# Editing a nanobody against a bacterial UBA domain-containing protein

The starting design was a nanobody (VHH) of 115 residues, and modelling could not place it on its target with any confidence. That target was a bacterial UBA domain-containing protein, of which the sequence below may represent a single domain. All structures and effects on binding described here were computed rather than measured.

Target sequence: MKRISEINPLGNERPNPSEETREKLRRERLQREKDEGYQMLVELCNLGEYDMAQQLANRSCNWGYEIVDGIVMETID

Starting nanobody sequence: QLQLVESGGGLVQAGGSMRLSCAASRNIVAGYMGWHRQAPGKQRELVAKIRLTSTDYADSVKGRFTISRDNTKNTVYLQMNSLKVEDTAVYYCAAGNFFGNPSYWGQGTQVTVSS

Modelled complex:
């Protein structure tokens, strides 16, 4: 799927977004998703719903969290 | 697995101060970290715990001890002021779920308060 951001209207060149720009947008998106996941996991843990928190973290492994003995930890790279 | 390593214990005069540190091997983003202690002949008791920004203390240490957490590190501190002989104990770092049920313990560090 091509992004509109790959078309640069600023000049006579045919530029594409830099690799640096694409990577920045990816990091920002992942960070937003991680922040939302954190809020959901904290809420579930506050309710004592550790099985649900673990299932949610497992379905969304790209957030980088896991539940260990009812504790939300960042995963190890 | 989670490993907890305490440091900072030792001998101190009554009325003095001491700071304990506990480093965790992983980043805990939801749950608690805290300090428990066990004096000779007594049961292990909670001293202080911290969850996110919330703190809680045993009545016997309120106003004298402060628990804090480095938000950029997996380290929890216990600042102990106005120490009394009855504070003498082995102090254990612990980590657990939001309800304060510890699943991980450190090795313990001895704190001895002399008069």
């Amino acid at each position: 799927m091509k992004r509109i951001s790959e078309i640069n209207p600023l000049g006579n060149e045919r530029p594409n977004p830099s690799e640096e720009t694409r990577e920045k947008l990816r990091r920002e998106r992942l960070q937003r998703e991680k922040d939302e996941g954190y809020q959901m996991l904290v809420e579930l843990c506050n309710l004592g719903e550790y099985d649900m928190a673990q299932q949610l973290a497992n379905r969304s492994c790209n957030w980088g969290y896991e539940i260990v003995d009812g504790i939300v930890m960042e995963t190890i790279d | 697995q989670l490993q907890l390593v305490e440091s900072g214990g030792g001998l101190v005069q009554a009325g003095g101060s001491m700071r304990l540190s506990c480093a965790a091997s992983r980043n805990i983003v939801a749950g608690y970290m805290g300090w428990h202690r066990q004096a000779p002949g007594k049961q292990r008791e909670l001293v202080a715990k911290i969850r996110l920004t919330s703190t809680d203390y045993a009545d016997s240490v309120k106003g004298r001890f402060t628990i804090s957490r480095d938000n950029t590190k997996n380290t929890v501190y216990l600042q102990m002021n106005s120490l009394k002989v009855e504070d003498t104990a082995v102090y254990y770092c612990a980590a657990g779920n939001f309800f304060g049920n510890p699943s991980y313990w450190g090795q313990g560090t001895q704190v001895t308060v002399s008069s």

Residues are numbered sequentially along each chain, not by an antibody scheme. Each round applied an edit to the baseline, meaning the best design up to that point.

Round 1. A95L enlarged a small side chain in the binder's CDR3. Without a reliable starting pose, no contacts could be assigned to A95. The variant was predicted to keep about the same affinity, and the baseline stood. Its placement was still uncertain, so the structure offered no explanation.

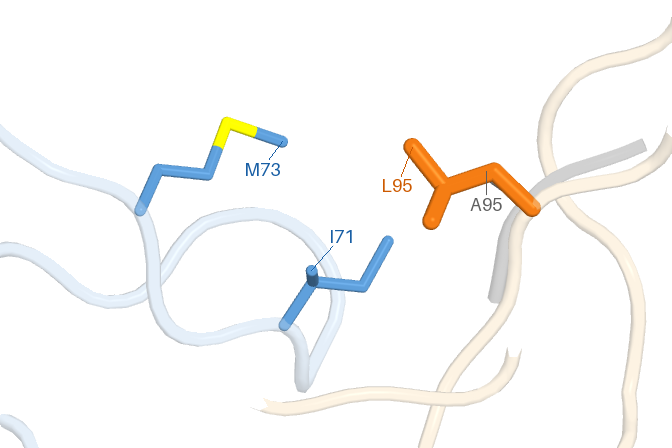
The A95L site with target residues I71 and M73, showing the old side chain in gray, the new one in orange and the target's residues in blue. Only one of the repeated predictions is pictured each time, with dashes for its possible hydrogen bonds; the text goes by what most predictions agree on, which may be fewer bonds.

Round 2. A30G removed the methyl group from a CDR1 alanine whose contacts were likewise unknown. Modelling suggested that, upon this edit, the binder gained a great deal of affinity. It now took up a defined pose, with the backbone of G30 hydrogen-bonded to the backbone of V72 in a target strand. Such pairing requires the main chains to come close, which the small size and flexibility of glycine probably allowed. A30G was carried forward.

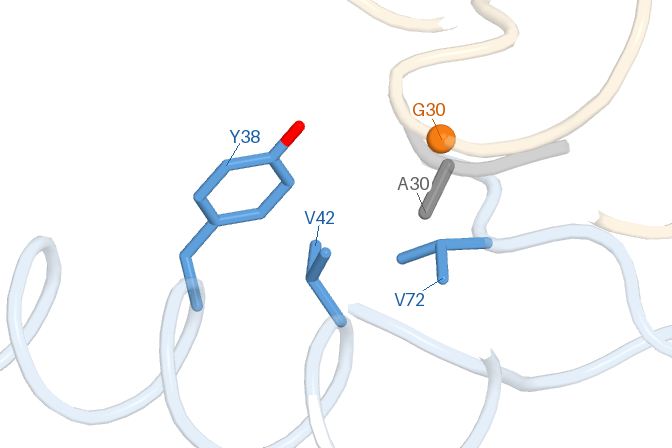
The A30G site with target residues Y38, V42 and V72.

Round 3. F99Q put a polar amide in place of a CDR3 phenylalanine that rested against G48 in a target loop. When it was introduced, the predicted complex was far weaker, and the edit was set aside. The binder could no longer be placed reliably. A flat ring can lie closely over the exposed backbone of a glycine, and this baseline may have depended on that support.

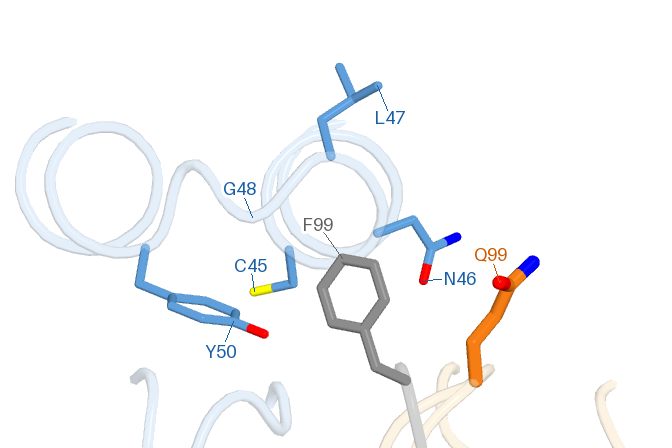
The F99Q site with target residues C45, N46, L47, G48 and Y50.

Round 4. F99N exchanged the same ring, lying against target G48, for a shorter amide. In the model, this variant looked like a worse binder than the baseline, so F99 stayed. N99 formed hydrogen bonds to the backbone of target C45 and N46 and pressed against N46. Polar groups must shed water to make such bonds, and the net return may have been too small to replace the ring's packing.

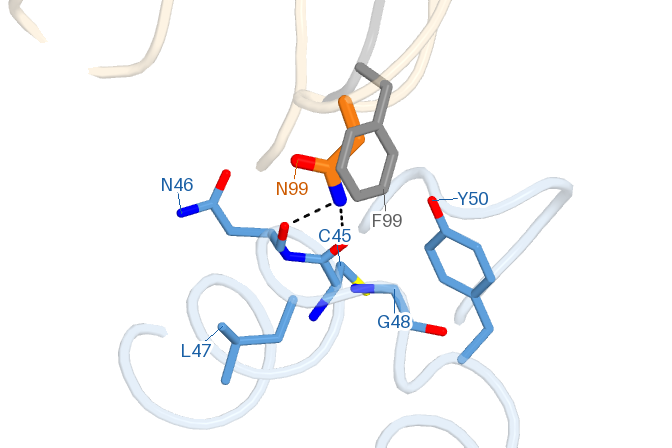
The F99N site with target residues C45, N46, L47, G48 and Y50.

Round 5. R51I replaced a CDR2 arginine, which had no lasting contact with the target, with a branched hydrophobic residue. The variant was expected to show stronger binding than the baseline, and the edit was kept alongside A30G. I51 made no consistent contact either, so the contacts did not explain the gain. An indirect effect of charge or loop shape was possible.

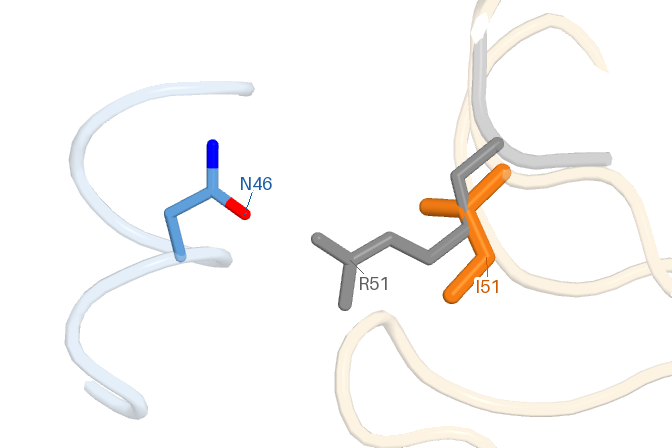
The R51I site with target residue N46.

Round 6. F99Q was applied to the A30G/R51I baseline, in which F99 lay against target G48 and Y50. With the edit introduced, binding was predicted to improve. Q99 hydrogen-bonded to the backbone of target N46, while its own backbone bonded to Y50. The binder's N97 and F98 also settled against Y50, and the F98 backbone gained a hydrogen bond to it. Glutamine apparently let this stretch of CDR3 fit around the tyrosine. Because only R51I distinguished this background from that of round 3, the value of the edit evidently depended on position 51. The baseline became A30G/R51I/F99Q.

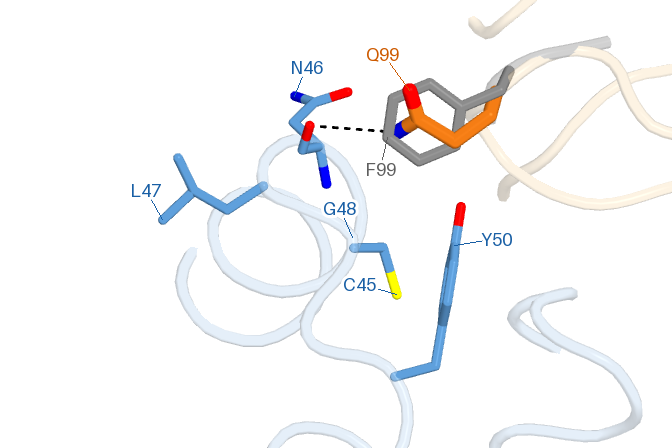
The F99Q site with target residues C45, N46, L47, G48 and Y50.

Round 7. G30Y placed a large aromatic side chain where glycine had made only its backbone hydrogen bond to target V72. The variant was computed to lose much of its affinity and was dropped. Y30 preserved that bond, lay against target Y38, V42, N46 and V72, and hydrogen-bonded to N46. In CDR3, however, F98 lost its hold on target V42 and C45, and N97 left Y50. The tyrosine probably competed with F98 for the same helix surface, making its contacts at the expense of more valuable ones.

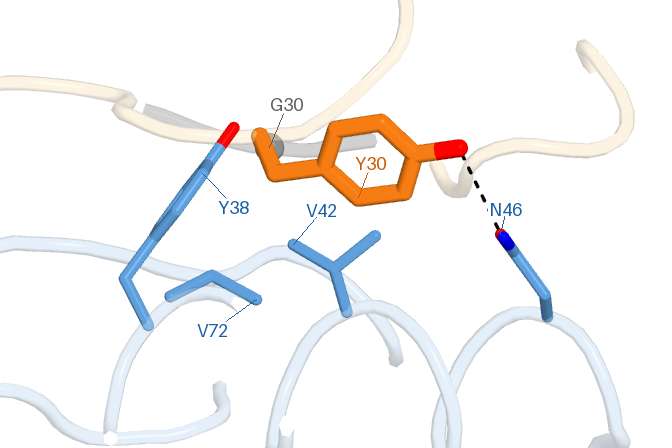
The G30Y site with target residues Y38, V42, N46 and V72.

Round 8. F98Y added a hydroxyl to a CDR3 ring that nestled among target V42, C45, N46, Y50 and V72, with the residue's backbone hydrogen-bonded to Y50. Modelling suggested a large loss of affinity, and F98 was retained. Y98 hydrogen-bonded to the backbone of V72 and kept most of the packing but no longer engaged Y50. Next to it, the binder's Q99 traded its backbone bond to Y50 for side-chain bonds to Y50 and the backbone of C45. Satisfying the hydroxyl in this largely nonpolar site may have pulled the ring and its loop out of position.

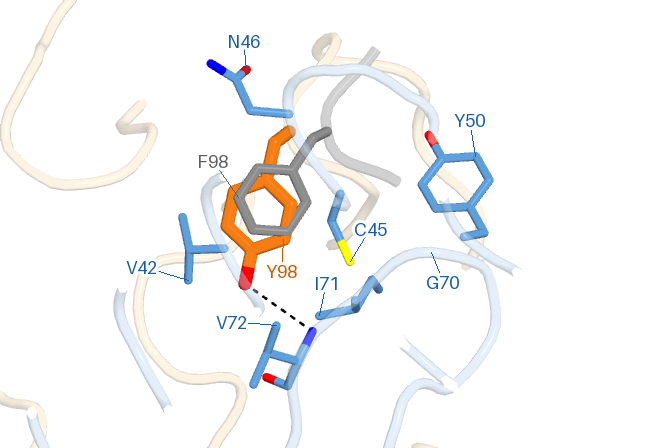
The F98Y site with target residues including V42, C45, N46, Y50 and V72.

Round 9. N27F altered a CDR1 residue that met target E74 through backbone pairing, a side-chain hydrogen bond and packing. With phenylalanine introduced, the modelled complex was about as tight as before, and the baseline was unchanged. F27 gave up the side-chain bond but kept the pairing and packing, while the binder's Q99 now bonded to target Y50 through its side chain instead of its backbone. The main chain seemed to matter more than the amide at position 27.

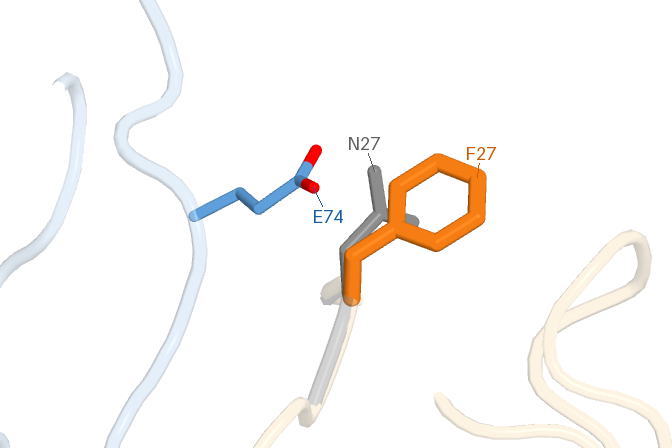
The N27F site with target residue E74.

Round 10. N27D turned the amide that bonded to target E74 into a carboxylate. By prediction, the variant looked like neither a better nor a worse binder, and it was not adopted. D27 still paired with the backbone of E74 and lay against it, although this brought like charges together. The binder's Q99 rearranged its bonds as in round 8. Water may have screened the repulsion, and the result again pointed to the backbone as the important part.

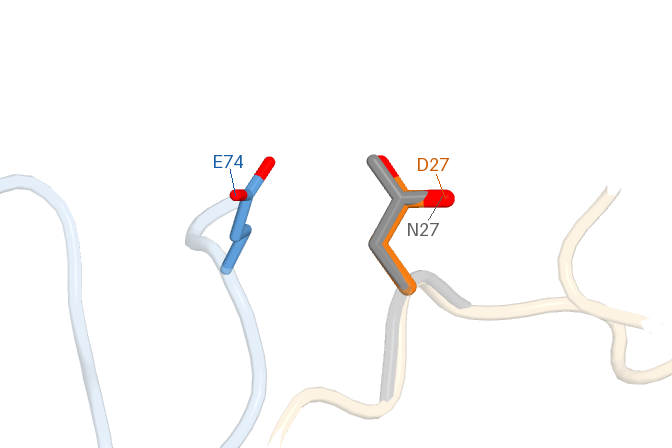
The N27D site with target residue E74.

Round 11. G30S added a small polar side chain to the glycine paired with target V72. The variant was expected to show weaker binding than the baseline, so glycine remained. S30 kept the pairing and touched target Y38, but the backbone of the binder's V29 lost its hydrogen bond to that tyrosine. As the comparison with alanine had suggested, even a small side chain seemed to crowd this spot.

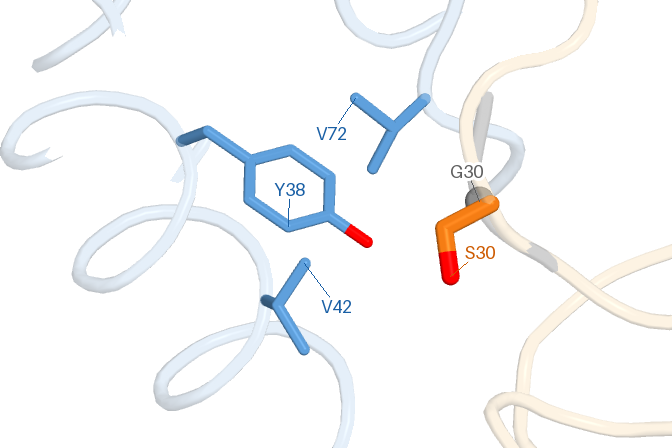
The G30S site with target residues Y38, V42 and V72.

Round 12. G96V introduced a branched side chain at a CDR3 glycine that only grazed target G70 and I71. With this edit in the binder, binding was predicted to weaken sharply, and the baseline stood. The variant had no dependable pose. Valine may have lacked room, or may have been unable to adopt the backbone shape that the loop needed. Sparse contact was thus a poor guide to whether a position could be changed.

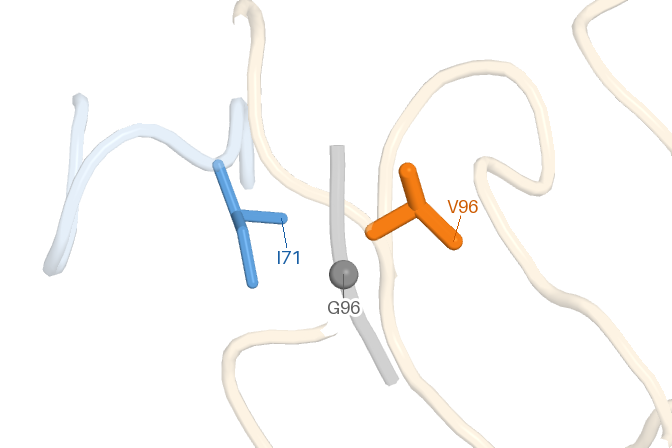
The G96V site with target residue I71.

Round 13. R26I removed a CDR1 arginine that formed a salt bridge with target E66, lay along M73 and I76, and hydrogen-bonded to the backbone of E74. The variant roughly kept its predicted affinity and was not carried forward. I26 touched only M73. The binder's V29 also lost contact with M73, and Q99 lost its bonds to target N46 and Y50. The contacts did not explain why so little changed, although exposed salt bridges often contribute little net energy.

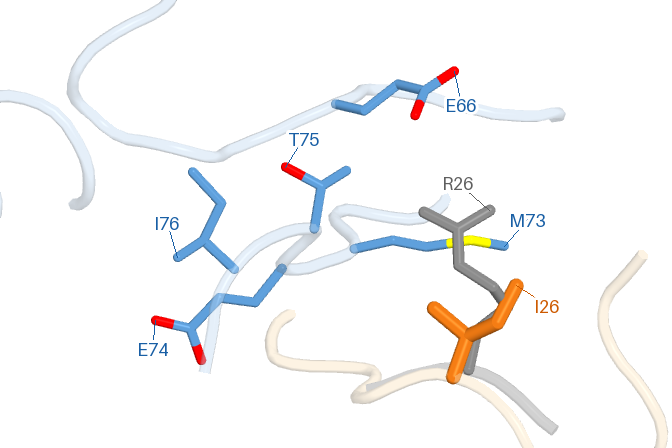
The R26I site with target residues E66, M73, E74, T75 and I76.

Round 14. N97R lengthened a CDR3 residue that sat against target Y50 and G70 and gave it a positive charge. Modelling suggested that the binder retained about the same affinity, and N97 stayed. R97 kept both contacts and reached target D69, hydrogen-bonding to its backbone. Meanwhile, the binder's F98 lost its hydrogen bond to target Y50 and its packing against Y50 and V72. The gains and losses plausibly cancelled.

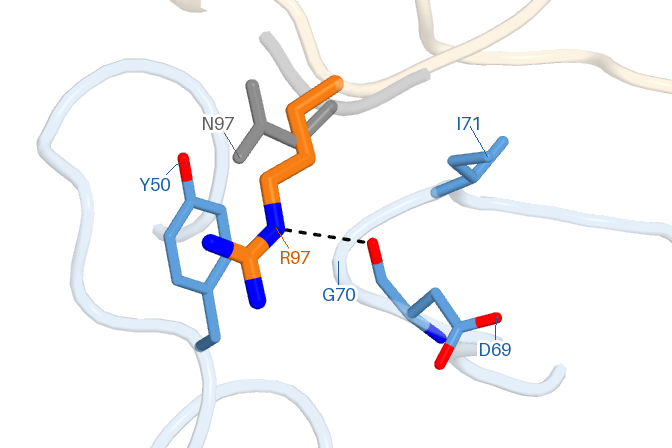
The N97R site with target residues Y50, D69, G70 and I71.

Round 15. G30R put a long, charged side chain on the residue whose backbone paired with target V72. When it was introduced, the computed complex was far weaker, and the edit was discarded. No reliable pose emerged from which to read contacts. Lack of space was the simplest inference, since alanine, serine and tyrosine had also fared worse than glycine despite their differing chemistry.

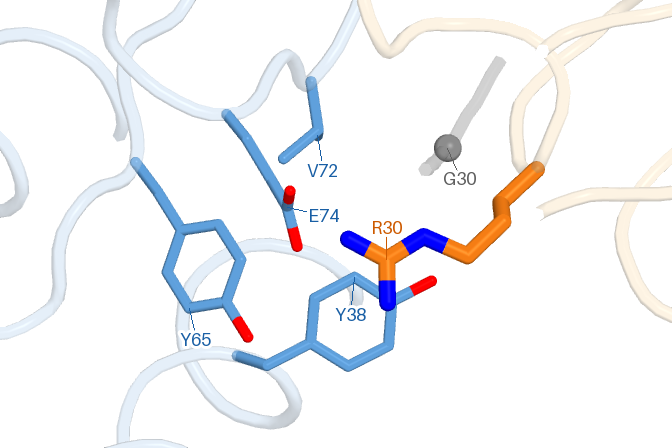
The G30R variant laid onto the earlier design's pose, with target residues Y38, Y65, V72 and E74.

Round 16. Q99N shortened the glutamine whose side chain reached the backbone of target N46 and whose own backbone bonded to Y50. In the model, the variant looked like a much worse binder than the baseline, and Q99 was kept. N99 merely brushed Y50. The disturbance extended to CDR1, where V29 lost its backbone pairing with target V72 and its packing against Y65 and V72, although the G30 backbone gained a bond to target Y38. Asparagine had reached the N46 backbone in round 4 and had lost ground there too, so the shorter amide perhaps could not make that bond while the rest of the binder sat well.

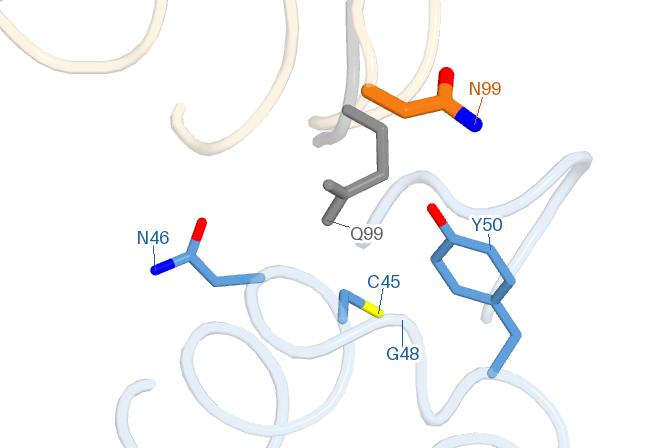
The Q99N site with target residues C45, N46, G48 and Y50.

The best design overall was A30G/R51I/F99Q. It was predicted to bind far better than the starting design, and its interface was modelled with moderate confidence.

Final nanobody sequence: QLQLVESGGGLVQAGGSMRLSCAASRNIVGGYMGWHRQAPGKQRELVAKIILTSTDYADSVKGRFTISRDNTKNTVYLQMNSLKVEDTAVYYCAAGNFQGNPSYWGQGTQVTVSS

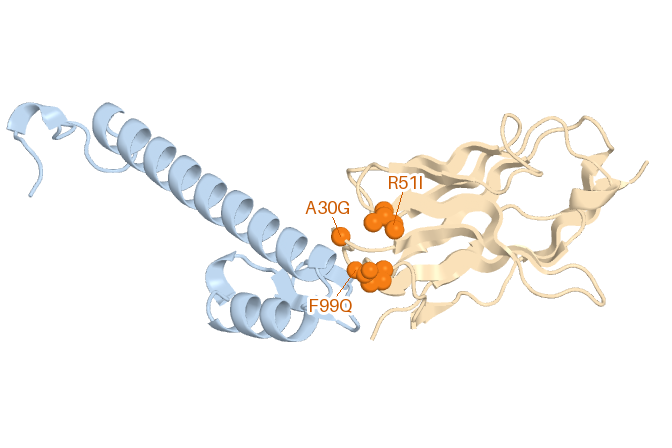
The whole final complex, with the target in pale blue, the binder in pale orange and the side chains that differ from the start as orange spheres.

Against this target, the predictions favored a binder that laid its CDR1 backbone along a target strand, with N27 paired to target E74, and V29 and G30 paired to target V72. Nonpolar contacts surrounded this pairing: the binder's V29 met Y38, Y65, V72 and M73, its I28 met I71, and its framework residue L2 met M73. Position 30 did best as glycine. Positions 26 and 27 tolerated the replacements tried but gained nothing from them.

In CDR3, the predictions favored glycine at 96 and phenylalanine at 98, whose ring sat among target V42, C45, N46, Y50 and V72. Position 97 accepted asparagine or arginine, and Y104, which was never varied, contacted target D69 and I71. Glutamine at 99 linked target N46 and Y50, but it was preferred to phenylalanine only once isoleucine had replaced arginine at binder position 51. The changes to avoid were a side chain at 30, a branched residue like valine at 96, a ring hydroxyl at 98 and the shorter amide at 99. More generally, new contacts brought no predicted benefit when they loosened the hold of F98 on the target.